The target was a gas vesicle protein from Pseudomonas.

Target sequence: MQDHFLEGLISLVHNSPITFDITLTTPGGVIRGTLISTKEYFDRFAESFASAWPGEGGDVLRKSFNQWGDQRSVEGGFDAFVHLKNAHYLDGTGMFPVGPGVLWRGRVAEVSGYTLGQG

Starting minibinder sequence: SSLSSEELAEQFIEQVASLIAEGASEEEIVKAVVDFLMENEDFFDVLQKQMPEILEKIKEKMEEAEEEAEAQ

In silico complex, binder last:
Amino acid sequence: MQDHFLEGLISLVHNSPITFDITLTTPGGVIRGTLISTKEYFDRFAESFASAWPGEGGDVLRKSFNQWGDQRSVEGGFDAFVHLKNAHYLDGTGMFPVGPGVLWRGRVAEVSGYTLGQG
Amino acid sequence: SSLSSEELAEQFIEQVASLIAEGASEEEIVKAVVDFLMENEDFFDVLQKQMPEILEKIKEKMEEAEEEAEAQ
Repeated sequence: MQDHFLEGLISLVHNSPITFDITLTTPGGVIRGTLISTKEYFDRFAESFASAWPGEGGDVLRKSFNQWGDQRSVEGGFDAFVHLKNAHYLDGTGMFPVGPGVLWRGRVAEVSGYTLGQG
Repeated sequence: SSLSSEELAEQFIEQVASLIAEGASEEEIVKAVVDFLMENEDFFDVLQKQMPEILEKIKEKMEEAEEEAEAQ
């Protein structure tokens, strides 16, 4: 069974400009970042990927991923994933990566626990 | 069965490189990239971690294809 409160937070960031700092426990580790909408994630992904694309077609890739994010934002099941910006994995030695965080995406069903930042 | 991060990266690079070698249009290559990501949602995480390496290999294949075309 999915966690209704986490799904509610995902829905809130999906339907508004509001974001939250959050820390998730996942099979890949403990990860901290800012909870963002599906649309914001794919817009940010589209820019990063298109800018790094080595050939022509970067603008087409950007538009394609923007459109895909828009479609995913109106489809049922948008809350099956949790999206983060500025994400870092936490361990006993610090946060990884060192420096700016990354975009991160994971399945809600694989989150075993979470805490909100700033509380 | 699920593929490892390295297997997904290799499969992605091979599919794109094959299209480049066949002279596929940029539109065809872009569609294949988008389709691969939609079929392999776990690959978003792999790409986040390995984007520079993966895209550098694709760049090398594009340069190889340009050199081959100019030699003809």

All structures and binding effects described here were computed, and none was measured.

The first mutant changed the binder's V to A at position 30 and L to M at position 55, and it came out ahead in the prediction. On helix 2, A30 kept the valine's contacts with target V60 and L61 but lost G57. On helix 3, M55 retained target F49, A52 and W53 and also reached P54. Flexible methionine may have fitted this nonpolar patch better, although neither substitution was tested alone. This mutant became the parent sequence.

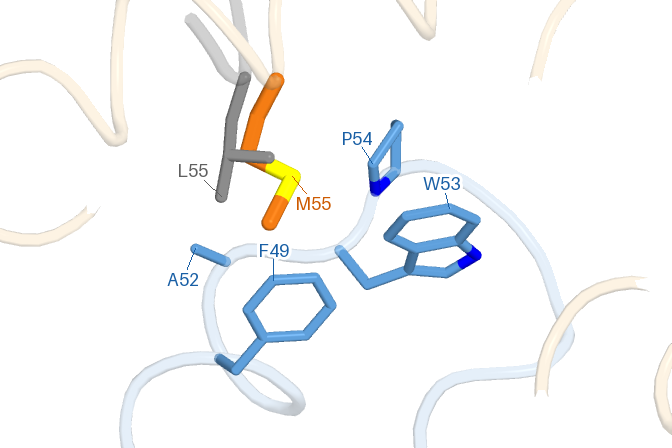
L to M at position 55 beside target F49, A52, W53 and P54, with the old side chain gray, the new one orange and target residues blue. The close-ups each come from a single predicted structure, whose polar contacts are dashed; the discussion ignores those that don't recur across predictions.

Substituting E to K at position 27 and A to G at position 30 put the next mutant behind. Residue 27 only grazed target V60 in either form, whereas G30 lost V60 and scarcely reached L61. Glycine probably removed useful packing and may have loosened the helix.

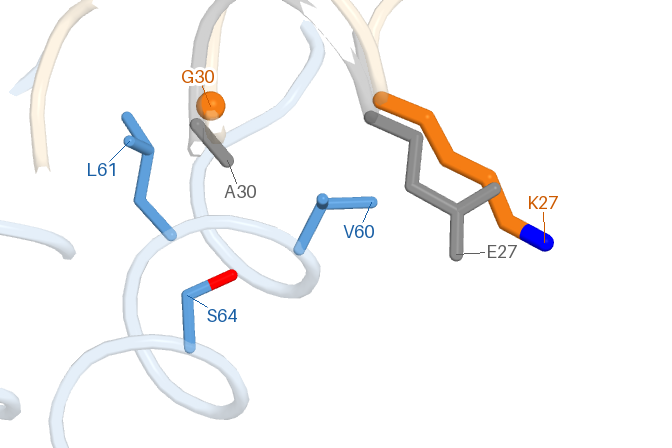
A to G at position 30 and E to K at position 27, near target V60, L61 and S64.

With I to E at position 58 and M to Q at position 62, the design fell far behind. Both original helix 3 residues had rested against target W53 and P54, and the mutant could not be placed reliably. Polar groups were probably poor partners for those rings.

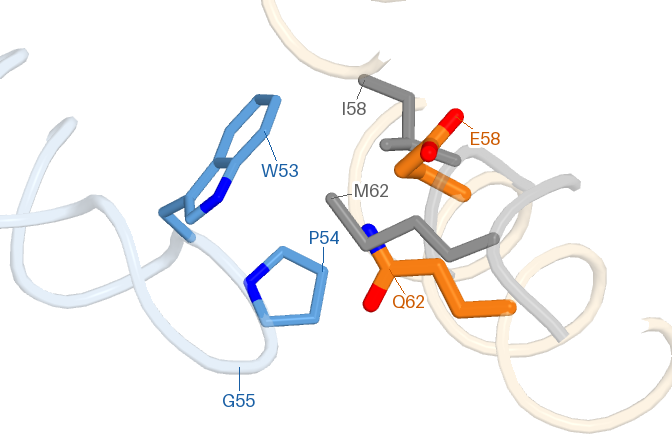
I to E at position 58 and M to Q at position 62, near target W53, P54 and G55.

The mutant carrying E to D at position 41 and M to N at position 55 also came out far behind, with no dependable binding mode. In the parent sequence, E41 touched target F81 and formed a salt bridge with R107, while M55 covered the patch around target W53. Shortening the acid, making position 55 polar, or both could have been responsible.

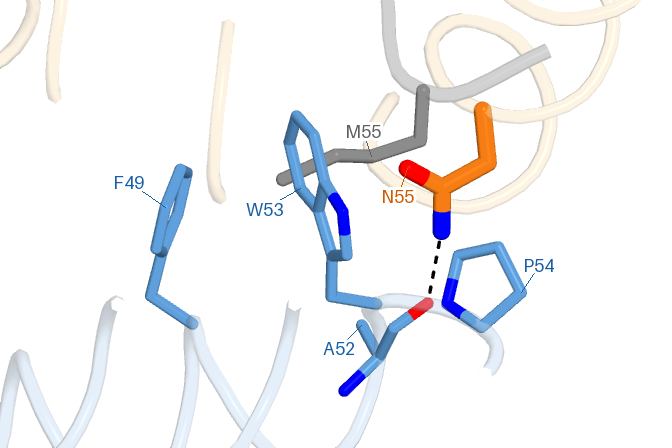
M to N at position 55, with target F49, A52, W53 and P54.

Changing F to I at position 44 and M to Y at position 51 left the design behind in the prediction. On helix 3, I44 kept target F42 but exchanged F45 and R105 for Y41 and W68. Y51 added target S48 and a hydrogen bond to the F49 backbone, while binder E41 lost target F81. The new contacts apparently did not compensate for the altered packing.

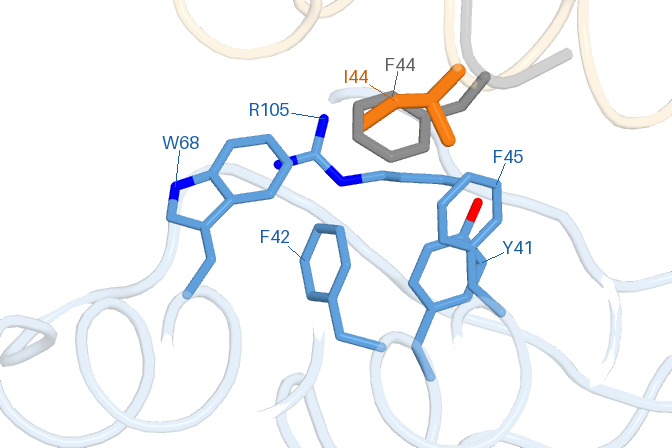
F to I at position 44, among target Y41, F42, F45, W68 and R105.

A single substitution, Q to M at position 48, came out about level with the parent sequence and was not kept. Methionine preserved the contact with target L103 and added F45, but the extra nonpolar contact brought no evident predicted benefit.

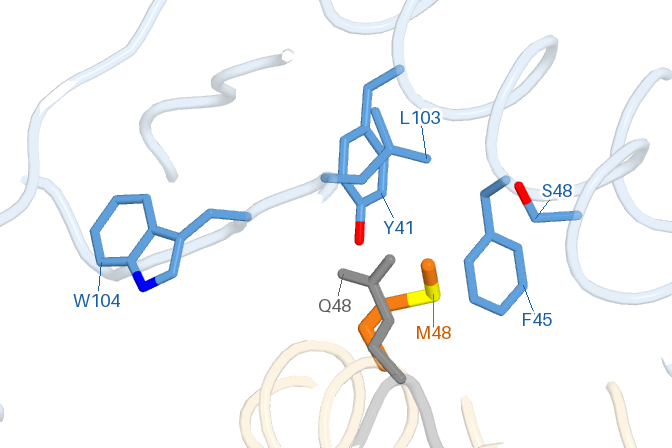
Q to M at position 48, with target Y41, F45, S48, L103 and W104.

Pairing E to N at position 41 with K to F at position 59 put the mutant far behind, and its placement was uncertain. Neutral asparagine could not preserve the salt bridge to target R107, and phenylalanine put a bulky ring where lysine had met target P54. Either change may have disrupted the interface.

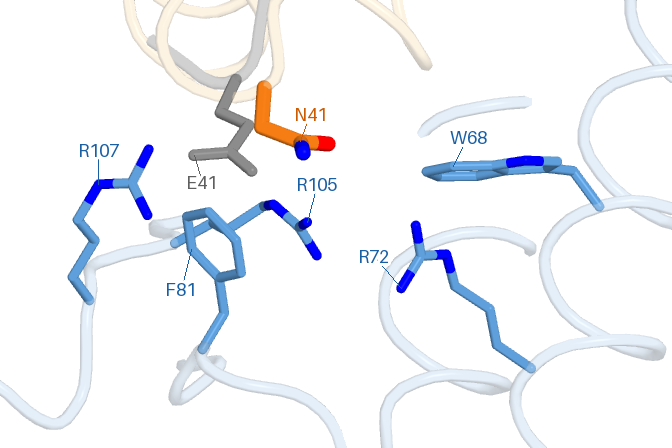
E to N at position 41, near target W68, R72, F81, R105 and R107.

After I to L at position 29, the prediction was essentially unchanged. Both helix 2 side chains lay against target W53, suggesting that either shape served there. The parent sequence retained isoleucine.

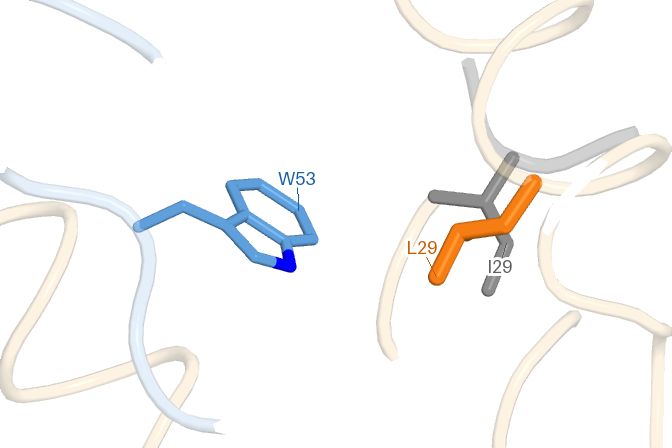
I to L at position 29, beside target W53.

The mutant with Q to E at position 48 finished roughly even and was set aside. Glutamate only brushed target F45 and L103, so the closer contact of glutamine with L103 seemed to contribute little.

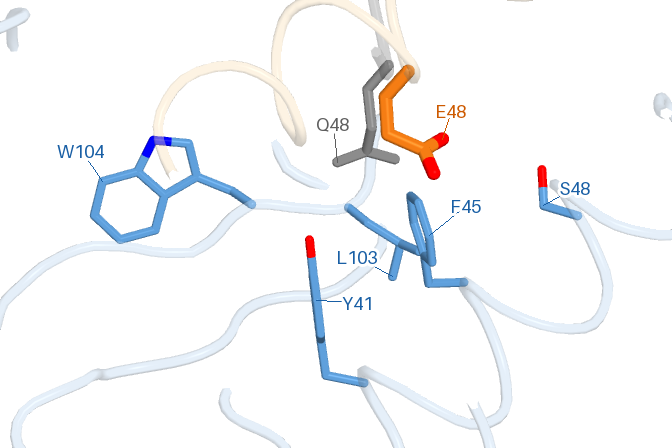
Q to E at position 48, with target Y41, F45, S48, L103 and W104.

Together, E to Y at position 26 and L to K at position 37 came out far behind. On helix 2, E26 had lain against target G57 and the like-charged E56, and L37 against target F45 and F65. No reliable complex emerged. Placing lysine among aromatic rings plausibly cost more than any relief of charge repulsion could return.

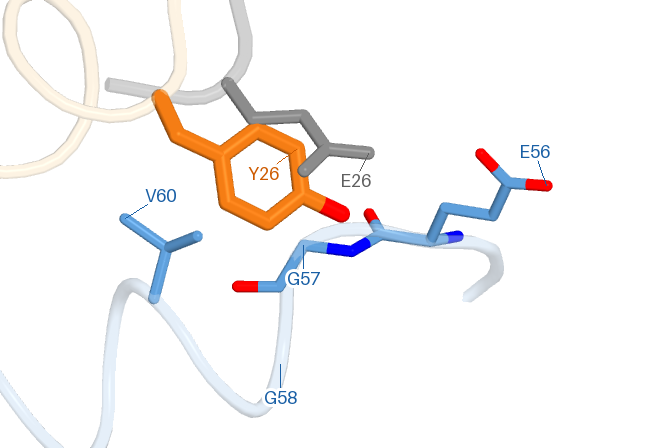
E to Y at position 26, overlaid on the parent sequence's pose near target E56, G57, G58 and V60.

Substituting M to I at position 55 and K to L at position 59 likewise left the design far behind. M55 had spanned target F49, A52, W53 and P54, with binder K59 also meeting P54. Both replacements were hydrophobic, so side-chain shape or the lost charge may have mattered, but without a trustworthy pose the cause remained unresolved.

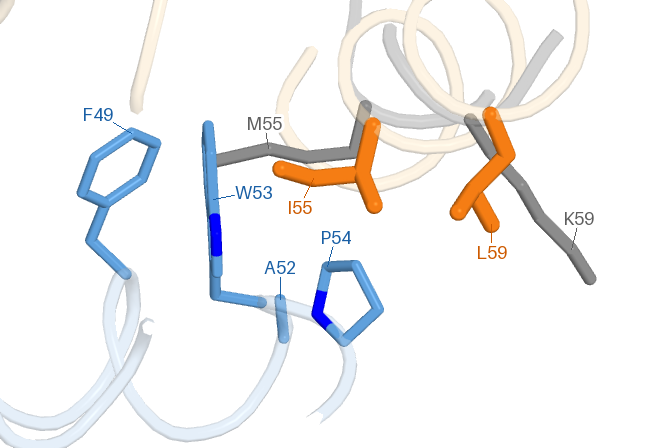
M to I at position 55 and K to L at position 59, with target F49, A52, W53 and P54.

On its own, M to I at position 51 came out behind. Methionine had pressed against target F49 and A52, whereas isoleucine lost F49 and only skimmed S48 and A52. The shorter, branched side chain apparently could not reach the aromatic ring.

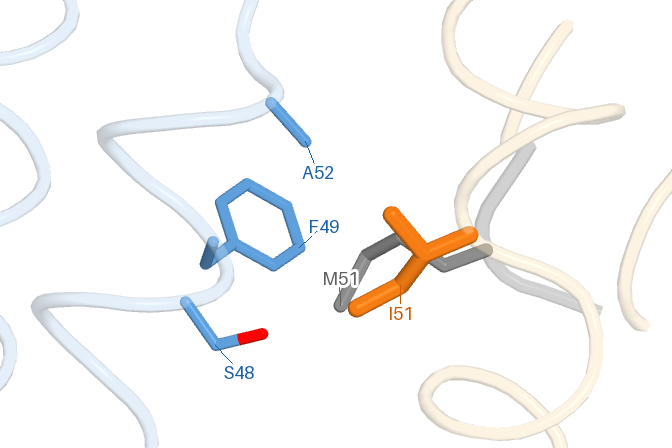
M to I at position 51, near target S48, F49 and A52.

The next mutant combined M to K at position 38 with F to L at position 44 and moved ahead in the prediction. K38, on helix 2, still lay against target W68, whose ring can suit lysine's long chain and positive charge. L44 kept target F42, F45 and R105 and added W68, which binder L37 and E41 now also touched. Closer packing around this tryptophan may explain the gain, though the individual contributions were not separated. Both substitutions entered the parent sequence.

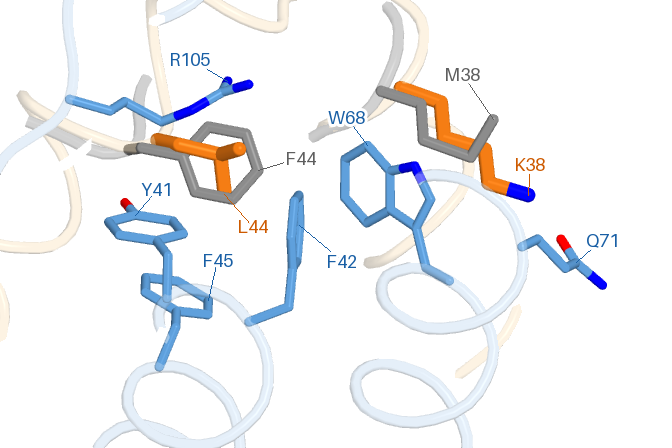
F to L at position 44 and M to K at position 38, among target Y41, F42, F45, W68, Q71 and R105.

With D to N at position 45, the design came out ahead again. This helix 3 aspartate had made only glancing contact with target Y89, L103, W104 and R105. Asparagine settled against W104 and hydrogen-bonded to the backbone of R105 in the same target strand. Its neutral amide, which can donate hydrogen bonds as well as accept them, probably suited the strand better. The substitution was carried forward.

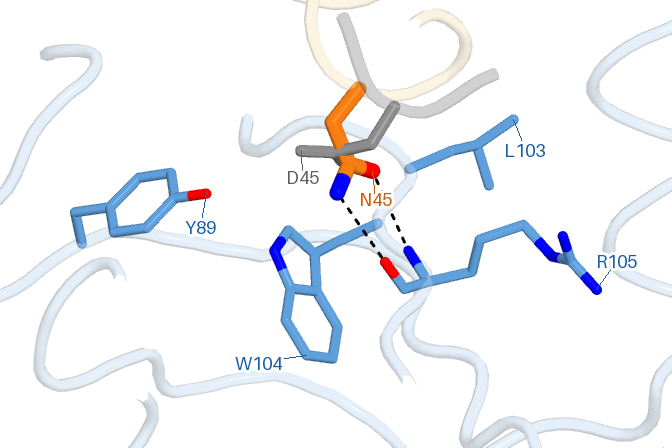
D to N at position 45, with target Y89, L103, W104 and R105.

Changing V to E at position 33 and D to L at position 42 set the mutant behind. V33, on helix 2, had nestled among target F49, W53 and L61, but glutamate lost F49 and hardly met the others. Residue 42 had no consistent target contact in either form, making the charge at position 33 the likelier cause.

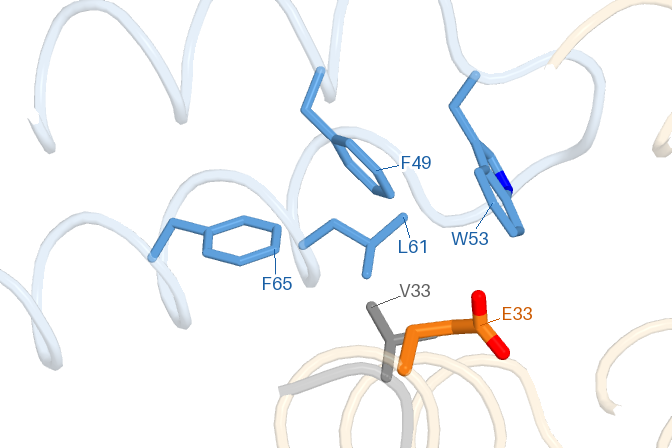
V to E at position 33, near target F49, W53, L61 and F65.

Substituting A to K at position 69 made no appreciable difference and was not retained. Neither side chain, near the end of helix 3, engaged the target consistently.

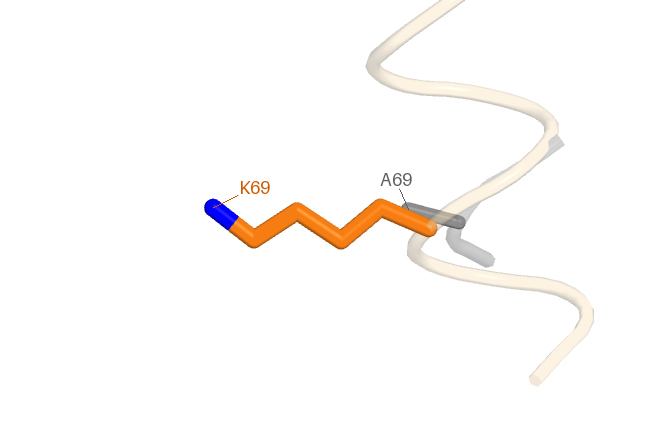
A to K at position 69, with no target residue close enough to draw.

The mutant with S to P at position 5 and L to F at position 37 came out about level. Residue 5, on helix 1, made no lasting target contact either way. F37 kept target F65 and W68 and added F45 and F49, so the aromatic cluster seemed to accept a ring without rewarding it. The parent sequence stayed as it was.

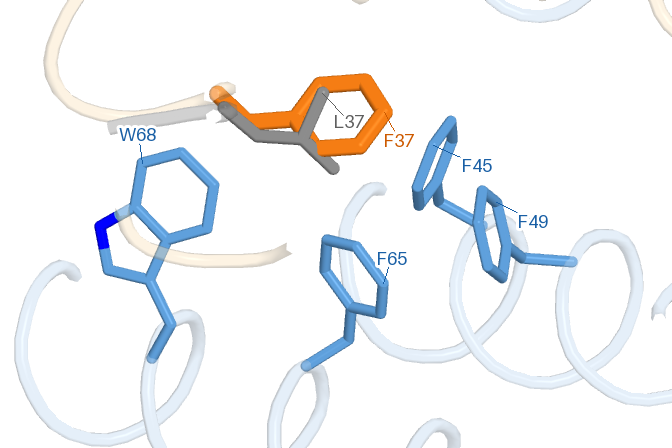
L to F at position 37, among target F45, F49, F65 and W68.

Combining Q to M at position 48 with P to E at position 52 left the prediction much the same, and neither was adopted. M48 gave up a hydrogen bond to the target L103 backbone while gaining contact with F45. Residue 52 had no persistent target partner before or after.

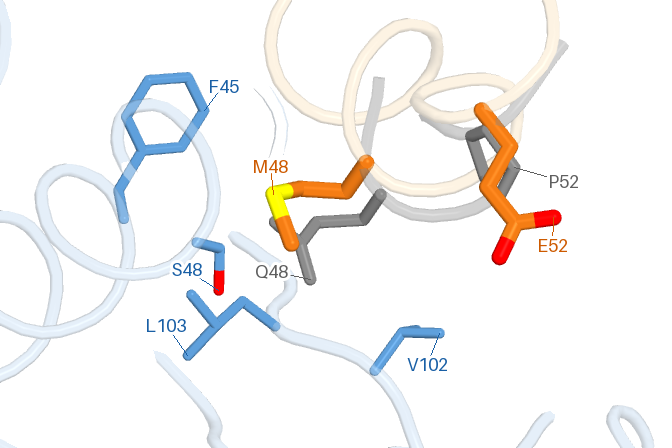
Q to M at position 48 and P to E at position 52, with target F45, S48, V102 and L103.

Tested alone in this parent sequence, Q to M at position 48 again finished about even and was not kept. It made the same exchange of the target L103 hydrogen bond for F45 packing, consistent with a tolerant position.

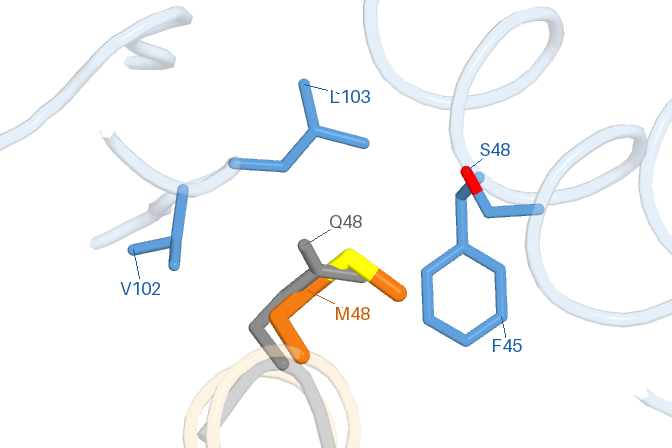
Q to M at position 48, near target F45, S48, V102 and L103.

The best design carried V to A at position 30, M to K at position 38, F to L at position 44, D to N at position 45 and L to M at position 55. It came out far ahead of the starting design in the prediction, with a confidently modelled interface.

Final sequence: SSLSSEELAEQFIEQVASLIAEGASEEEIAKAVVDFLKENEDFLNVLQKQMPEIMEKIKEKMEEAEEEAEAQ

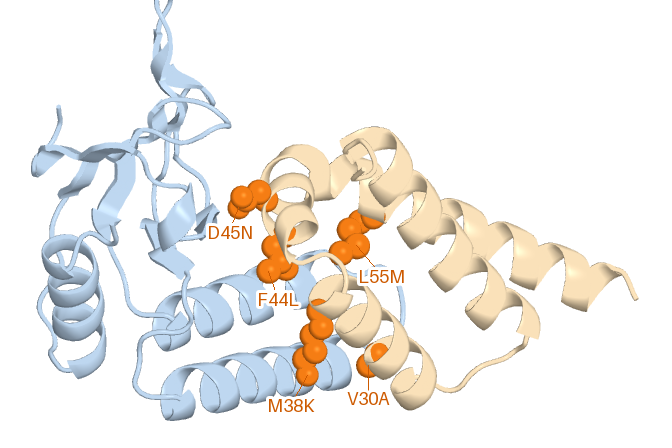
The final complex, with the target pale blue, the binder pale orange and side chains that differ from the start as orange spheres.

Overall, the predictions favored a largely nonpolar face on binder helices 2 and 3. Around target F49, W53, P54 and L61, this meant alanine at position 30, valine at 33, flexible methionines at 51 and 55, and hydrophobic residues at 58 and 62. Around target F45, F65 and W68, it meant leucine or phenylalanine at 37, with K38 and L44 as a pair. The favored polar contacts were binder E41 with target arginines and binder N45 with the target R105 backbone, while position 48 tolerated each replacement tried. Isoleucine at 51 was disfavored on its own. On the less certain evidence of paired substitutions, the predictions also argued against glycine at 30, charge at 33, 37 or 58, glutamine at 62, asparagine or isoleucine at 55, I44 with Y51, and replacing E41 or K59.